Engineer: The target is the transport-associated OB type 1 domain-containing protein from Helicobacter: MNQLIGEIVAIKEAEGIAFIKVQGEGFVLGVMTLRGGLGVGERVRASFKESDVMVAHKQSEKISARNKFLSPIFSITHNEVLARVKFEFCGGEISSLISYEACKELGIEVGEEFFWFVKSNEIILERLG

The starting design is an 89-residue minibinder: SELLEEILRVLYRLKQLERQGKERKKLFRKQMKKFRKIIKKAKKKGNPKKFRKYKNNMYLFMLVFFNQMEKLKDKYDEVKAKYKKLRRQ

The two are predicted to dock like this:
């Protein structure tokens, strides 16, 4: 599971639902969750599955996902069905699990930049202290 | 030892994830009570716009809750698997 650390910098609430912005070193994440329990200024760990990370060409700009980042790929491992693609991201790494067919169709290659993205409802937050 | 310290950190994390889950269930019950009260009142007073609005709001809230609880459970299970692996060492 992918993990990113940051600080809550904004919360927008309506009818028990919250959209939270988490500021890390070099990124901002949007997270859709329940209202309550977390406040601005708190340090959090944001977690999301590798299988919830999608990959797109850098020309694919009109996507509804609120968390979209352009990053270089440094590792691709695969079998005949599945590919694990690793991105260098803000001093750490992000992994995506996609079909090998999609990997081939997109022309995914080590050293090239691709968008990776994750929907705000796929992320959970843990308070760090 | 370093291993013991890591086991304790993972146990603490499991306890925090459990507390987060219980807190979210409490928030869910509280908000559902609010929704049901508003919806019942709107039906009694014959306010179909307000009735529909809050039925929709309640539905969206439930979707967010169940999705977040599913993600929280998945994370808990991952951390628990890490704990079990550490205990074997």
């Amino acid at each position: 599971m992918n993990q990113l650390i940051g600080e809550i910098v904004a919360i927008k609430e309506a009818e028990g639902i919250a959209f939270i912005k988490v500021q890390g070193e070099g990124f901002v994440l949007g997270v859709m969750t329940l209202r309550g329990g977390l406040g601005v200024g708190e340090r959090v760990r944001a977690s999301f599955k590798e299988s919830d990370v999608m990959v797109a060409h850098k020309q694919s700009e009109k996507i509804s996902a609120r968390n979209k980042f352009l990053s270089p790929i440094f590792s691709i491992t695969h079998n005949e069905v599945l590919a694990r693609v690793k991105f260098e991201f803000c001093g750490g790494e992000i992994s995506s699990l996609i079909s090998y067919e999609a990997c081939k169709e997109l022309g995914i290659e080590v050293g090239e930049e691709f968008f990776w993205f994750v929907k705000s409802n796929e992320i959970i937050l843990e308070r760090l202290g | 030892s370093e291993l013991l310290e890591e086991i304790l950190r993972v146990l603490y994390r499991l306890k925090q994830l459990e507390r987060q889950g219980k807190e979210r269930k409490k928030l869910f019950r509280k908000q559902m009570k609010k929704f049901r009260k508003i919806i019942k009142k709107a039906k009694k007073k014959g306010n179909p716009k307000k009735f529909r609005k809050y039925k929709n709001n309640m539905y969206l809230f439930m979707l967010v809750f169940f999705n977040q609880m599913e993600k929280l459970k998945d994370k808990y299970d991952e951390v628990k698997a890490k704990y079990k692996k550490l205990r074997r060492q």

Where does it sit?

Analyst: Its two helices cover the target's Glu15 to Ile17 loop, Met32 to Gly37, and Asn121 to Glu126, with Arg45 and Lys49 nearby. The structures are computed, and every effect on binding is a model's judgment rather than a measurement. Substituted residues are always the binder's, and their contact partners the target's.

Engineer: What do Q68R and K71N do, in the second helix?

Analyst: Gln68 hydrogen-bonds to Thr33 and the backbones of Met32 and Ile123, while Lys71 forms salt bridges with Asp52 and Glu122. The mutant scores far below the start. It has no reliable placement on the target, so contacts cannot explain the loss.

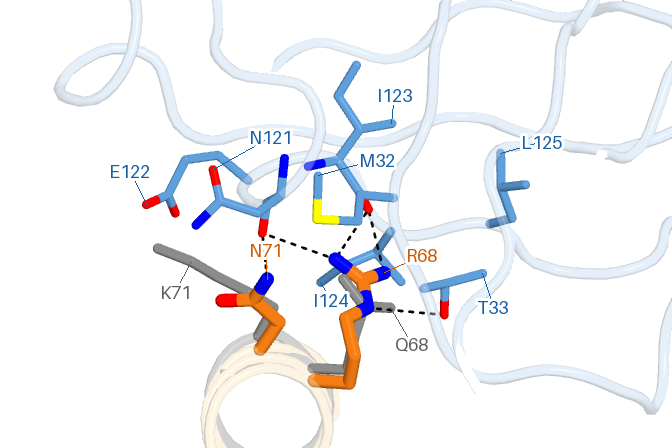
Q68R and K71N near target Met32, Thr33 and Asn121 to Leu125, with old side chains gray, new ones orange and target residues blue. Dashes in these pictures mark polar contacts in a single prediction; a bond that most other predictions lack is treated as absent in the text.

Engineer: And Q68Y with K71Y?

Analyst: Rings replace the same polar contacts. Computed binding drops sharply, and again the pose is uncertain. The pair may be too bulky here.

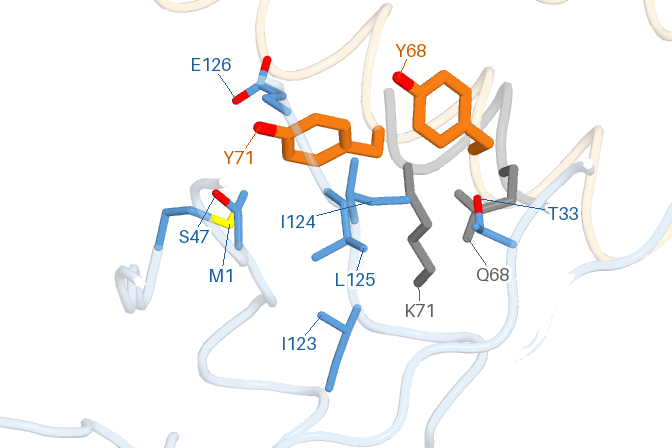
Q68Y and K71Y near target Thr33 and Ile123 to Glu126.

Engineer: What about L17Y and L27Q, in the first helix?

Analyst: Leu17 rests against Glu126, and Leu27 against Gly36. The pair is predicted to weaken binding. Both replacements hydrogen-bond to those partners, but the binder's Arg13 loses its bond to Gln3. Exposed hydrogen bonds compete with water and may not repay the lost leucine packing.

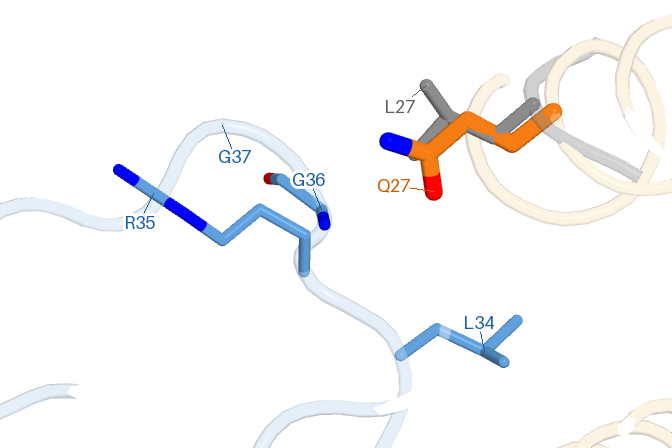
L27Q beside target Leu34 to Gly37.

Engineer: Next are R24F, Q31F and K34I.

Analyst: Arg24 touches Leu34, Gln31 touches Gly16, and Lys34 sits near the like-charged Arg35. This is a predicted gain, and the mutant becomes the incumbent, the design to beat. Phe24 lies against Leu34, Phe31 covers Glu15 and Gly16, and Ile34 makes no lasting contact. Nonpolar burial and reduced repulsion could both contribute.

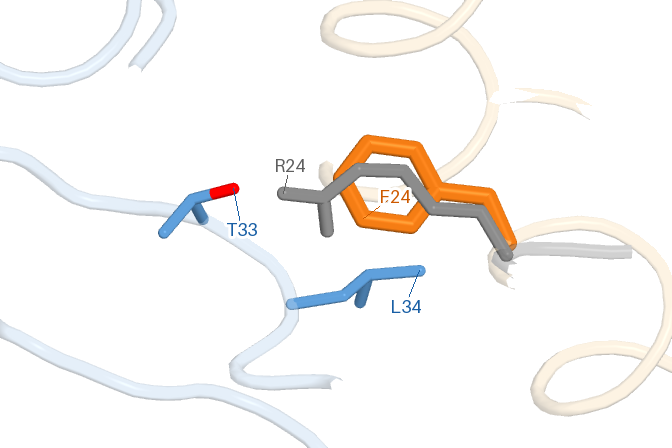
R24F beside target Thr33 and Leu34.

Engineer: How do E23Q and K71Y fare on that background?

Analyst: Glu23 now bonds to the Gly37 backbone, and Lys71 still reaches Asp52 and Glu122. The mutant scores below the incumbent. Gln23 drops the backbone bond, while Tyr71 hydrogen-bonds to Asp52 and leans on Lys49, Glu122 and Ile124. A large ring may suit this charged patch poorly.

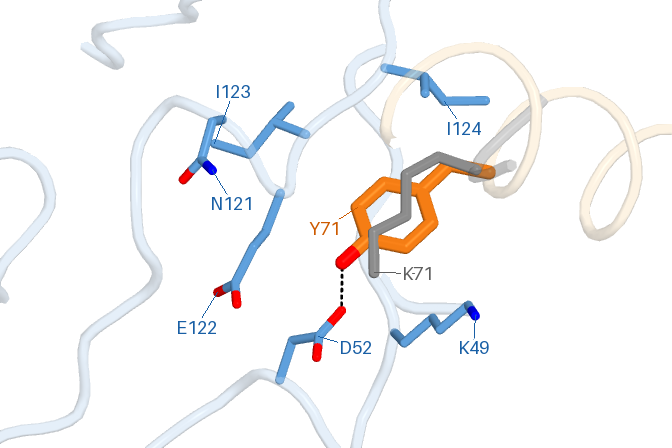
K71Y among target Lys49, Asp52, Glu122 and Ile124.

Engineer: What of Q20D, Y54W and F65N?

Analyst: Gln20 bonds to the Leu125 backbone, Tyr54 grazes Glu15, and Phe65 sits against Leu34. A much weaker binder is expected. The shorter Asp20 loses its backbone bond, Trp54 contacts Glu15, and Asn65 bonds to the Gly16 and Leu34 backbones. Bringing an acid toward Glu126 and removing a ring from Leu34 are both plausible costs.

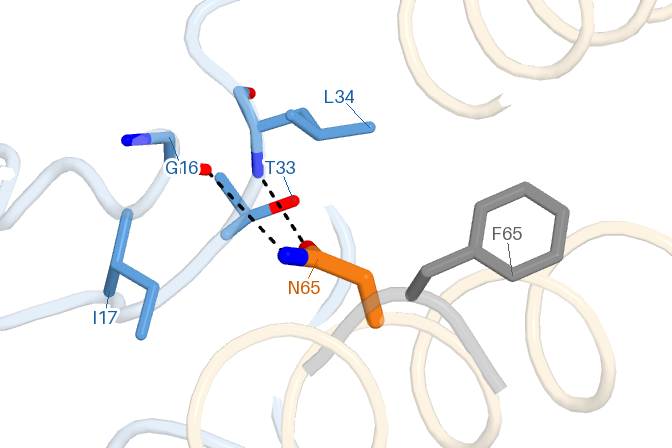
F65N near target Gly16, Ile17 and Leu34.

Engineer: And E23D, F31Q and V64F?

Analyst: Glu23 reaches Gly36 and Gly37, Phe31 covers Glu15 and Gly16, and Val64 nestles against Ile17, Met32 and Thr33. Computed binding falls a long way. Asp23 loses contact, Gln31 bonds to the Gly16 backbone, and Phe64 extends to Leu34. The binder's Asn67 and Gln68 each give up a backbone bond, suggesting that the ring displaces its helix.

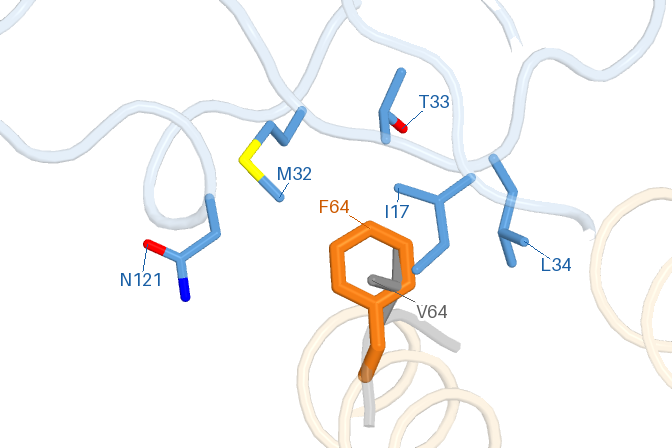
V64F near target Ile17 and Met32 to Leu34.

Engineer: What happens with N57H and K71N?

Analyst: Asn57 touches Glu15, while Lys71 has its salt bridges but sits near the positive Lys49. The mutant scores above the incumbent and replaces it. His57 bonds to the Glu15 backbone and reaches Ile17, and Asn71 hydrogen-bonds to Lys49 and Glu122. A small neutral amide may fit these mixed charges better, though histidine could supply the gain. Asn71 is evidently tolerated, which casts suspicion on Arg68 in the first mutant.

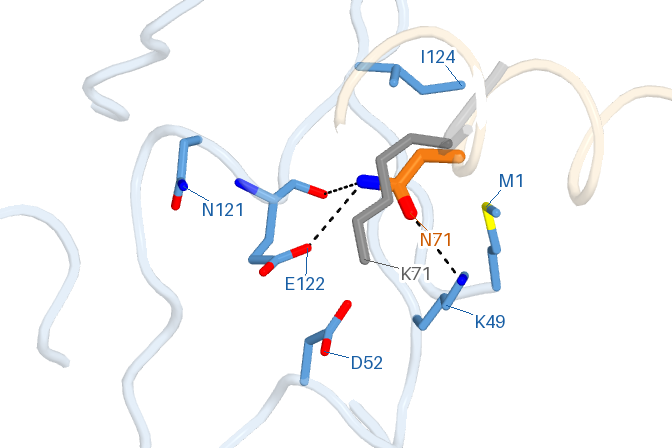
K71N near target Lys49, Asp52 and Glu122.

Engineer: How about R13E with N67T?

Analyst: Arg13 bonds to Gln3 and pairs with Glu126, but presses against the like-charged Arg45. Asn67 bonds to Glu122 and the Asn121 backbone. The substitutions are predicted to strengthen binding, and both are carried forward. Glu13 forms a salt bridge with Arg45, despite lying near Glu126, and Thr67 rests against Asn121 and Glu122. Relieving the arginine pairing may help, but neither change is isolated.

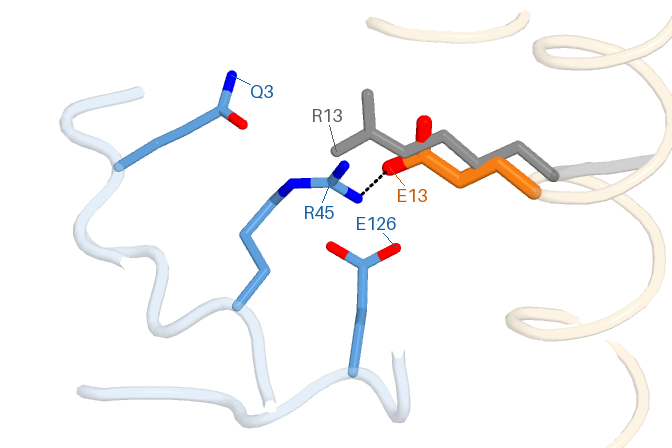
R13E among target Gln3, Arg45 and Glu126.

Engineer: Next, V10T and Q68R.

Analyst: Val10 has no persistent target contact, while Gln68 bonds to Thr33 and the Met32, Asn121 and Ile123 backbones. The result is a large predicted loss. Thr10 stays off the target, and Arg68 keeps those bonds except the one to Met32. Arginine may be too long for this backbone-lined site.

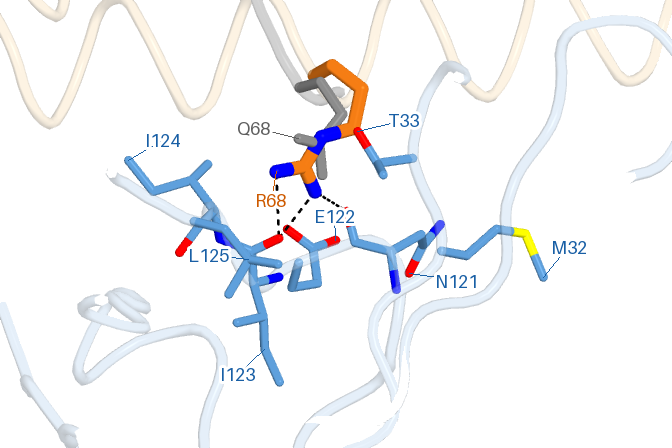
Q68R near target Met32, Thr33 and Asn121 to Leu125.

Engineer: And E13R, F24A and Q68R together?

Analyst: Glu13 pairs with Arg45, Phe24 covers Leu34, and Gln68 links two target segments. This mutant scores far below the incumbent. Arg13 again meets Arg45, Ala24 only brushes Leu34, and Arg68 bonds to Thr33 but no backbone. Any of these could be costly.

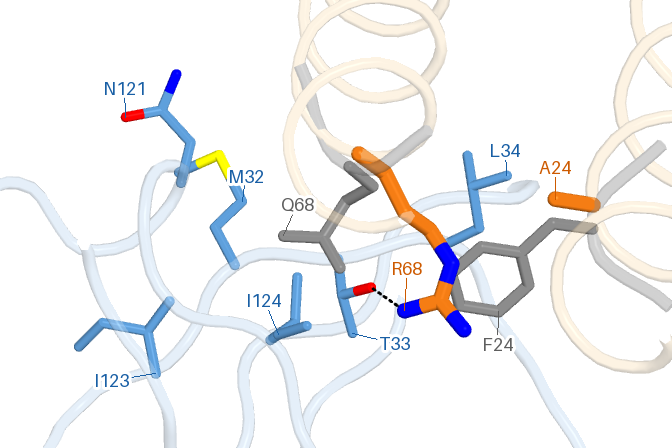
Q68R and F24A near target Met32 to Leu34, Asn121 and Ile123.

Engineer: What do H57R, L72F and K75R do?

Analyst: His57 holds the Glu15 backbone and touches Ile17, Leu72 contacts Ile124, and Lys75 lies along Met1, Ile124 and Glu126. Computed binding goes down. Arg57 trades the backbone bond and Ile17 contact for a Glu15 salt bridge, Phe72 stays on Ile124, and Arg75 pairs with Glu126 but approaches Arg45. The new bridges apparently do not cover the costs.

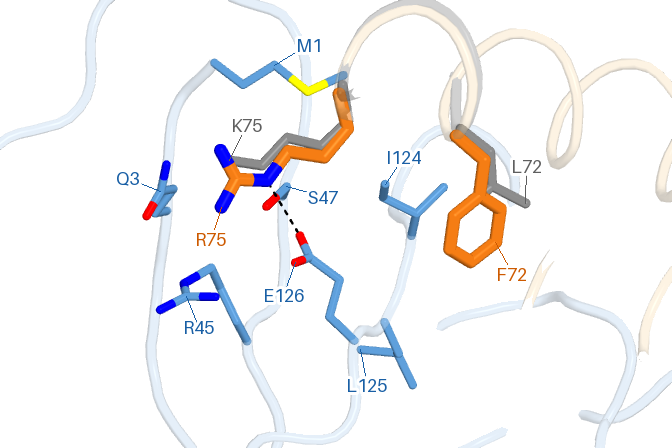
K75R and L72F near target Met1, Arg45, Ile124 and Glu126.

Engineer: What about Q68R with E78W?

Analyst: Gln68 has its hydrogen-bond network, and Glu78 bonds to the Met1 backbone. The mutant is expected to be a weaker binder. Arg68 loses the Met32 and Thr33 bonds, and Trp78 lies against Met1 and Gln3 without the backbone bond. The added surface seems not to compensate.

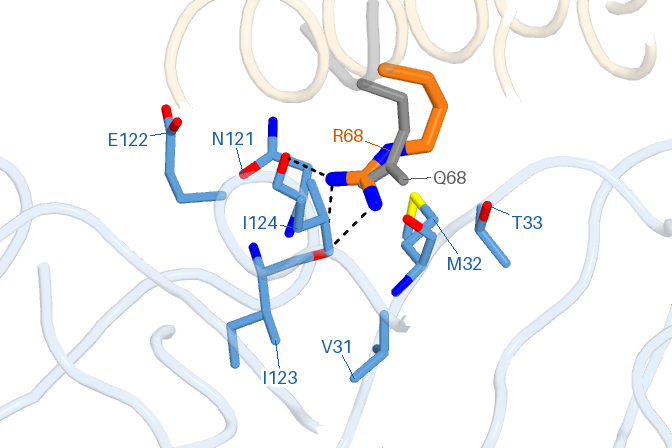
Q68R near target Val31 to Thr33 and Asn121 to Ile124.

Engineer: And Q68R with R88A?

Analyst: Gln68 ties into the same network, while Arg88 has no regular target partner. The pair is predicted to weaken binding greatly. Ala88 stays clear and Arg68 reproduces glutamine's bonds, so those contacts do not explain the drop. The binder's Asn71 does lose its Lys49 bond, perhaps as the helix accommodates arginine.

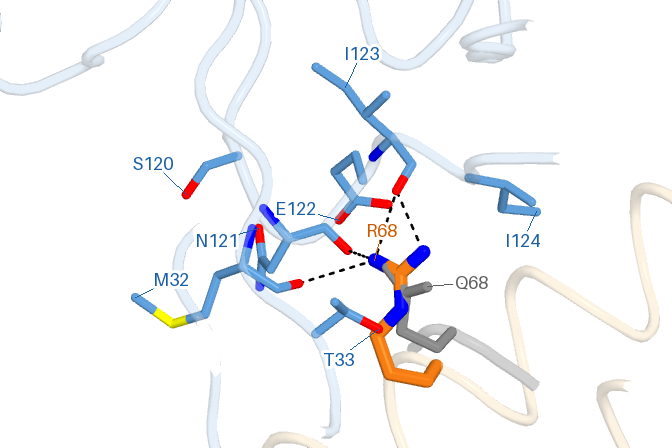
Q68R near target Met32, Thr33 and Ser120 to Ile124.

Engineer: How does E13R fare with E78W?

Analyst: Glu13 bridges to Arg45, and Glu78 holds the Met1 backbone. This is a predicted loss. Arg13 pairs with Glu126 but crowds Arg45, while Trp78 again swaps a hydrogen bond for packing. Charge repulsion is a likely contributor, though tryptophan may share the cost.

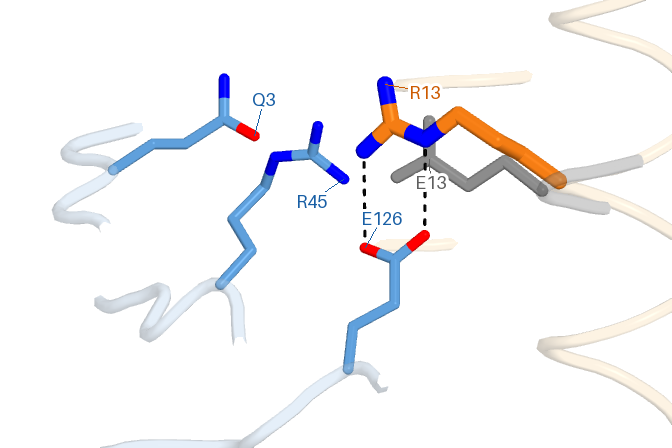
E13R among target Gln3, Arg45 and Glu126.

Engineer: And E13S, F28A and F61Y?

Analyst: Glu13 pairs with Arg45, Phe28 skims Leu34, and Phe61 covers Gly16, Ile17 and Leu34. The mutant scores about level with the incumbent, which stays. Ser13 hydrogen-bonds to Glu126, Ala28 loses contact, and Tyr61 keeps the ring's partners. Avoiding arginine at 13 may matter more than the salt bridge, although the binder's Tyr12 gains contacts with Leu128 and Gly129 that could mask a loss.

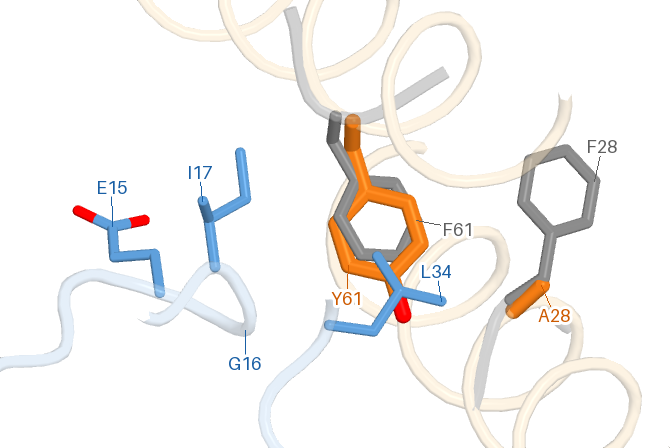
F61Y and F28A near target Glu15 to Ile17 and Leu34.

Engineer: Which design comes out best overall?

Analyst: The one carrying R13E, R24F, Q31F, K34I, N57H, N67T and K71N: SELLEEILRVLYELKQLERQGKEFKKLFRKFMKIFRKIIKKAKKKGNPKKFRKYKNHMYLFMLVFFTQMENLKDKYDEVKAKYKKLRRQ

It scores far above the start, with a confidently predicted interface.

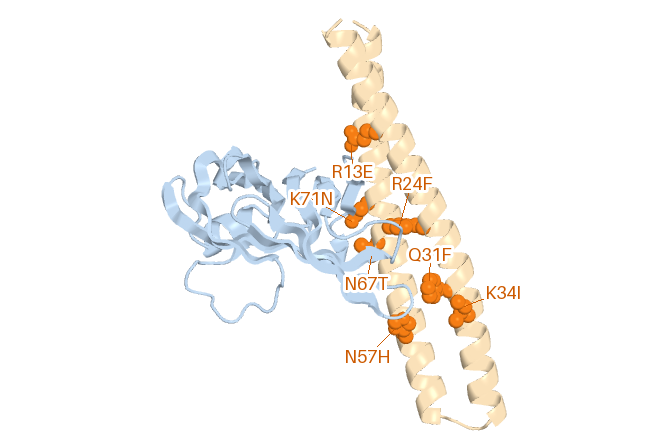
The final complex, with the target pale blue, the binder pale orange and side chains that differ from the start as orange spheres.

Engineer: So what does this target want from a binder?

Analyst: The predictions favor nonpolar cover over the target's Leu34 and Glu15 to Ile17 loop, from binder Phe24, Leu27, Phe31, Phe65, an aromatic at 61 and a compact Val64. They also favor side chains that reach the target's backbone, with binder Gln20, His57, Glu78 and especially Gln68, where every mutant carrying a replacement scores lower.

Near the target's Arg45, they favor glutamate at binder position 13, with serine apparently tolerated. Near its Lys49 and Glu122, they favor small neutral polar residues, the binder's Thr67 and Asn71. They disfavor arginine at 13 or 68 and large rings at 64, 68, 71 or 78. Since substitutions always come in groups, each single-position preference remains an inference.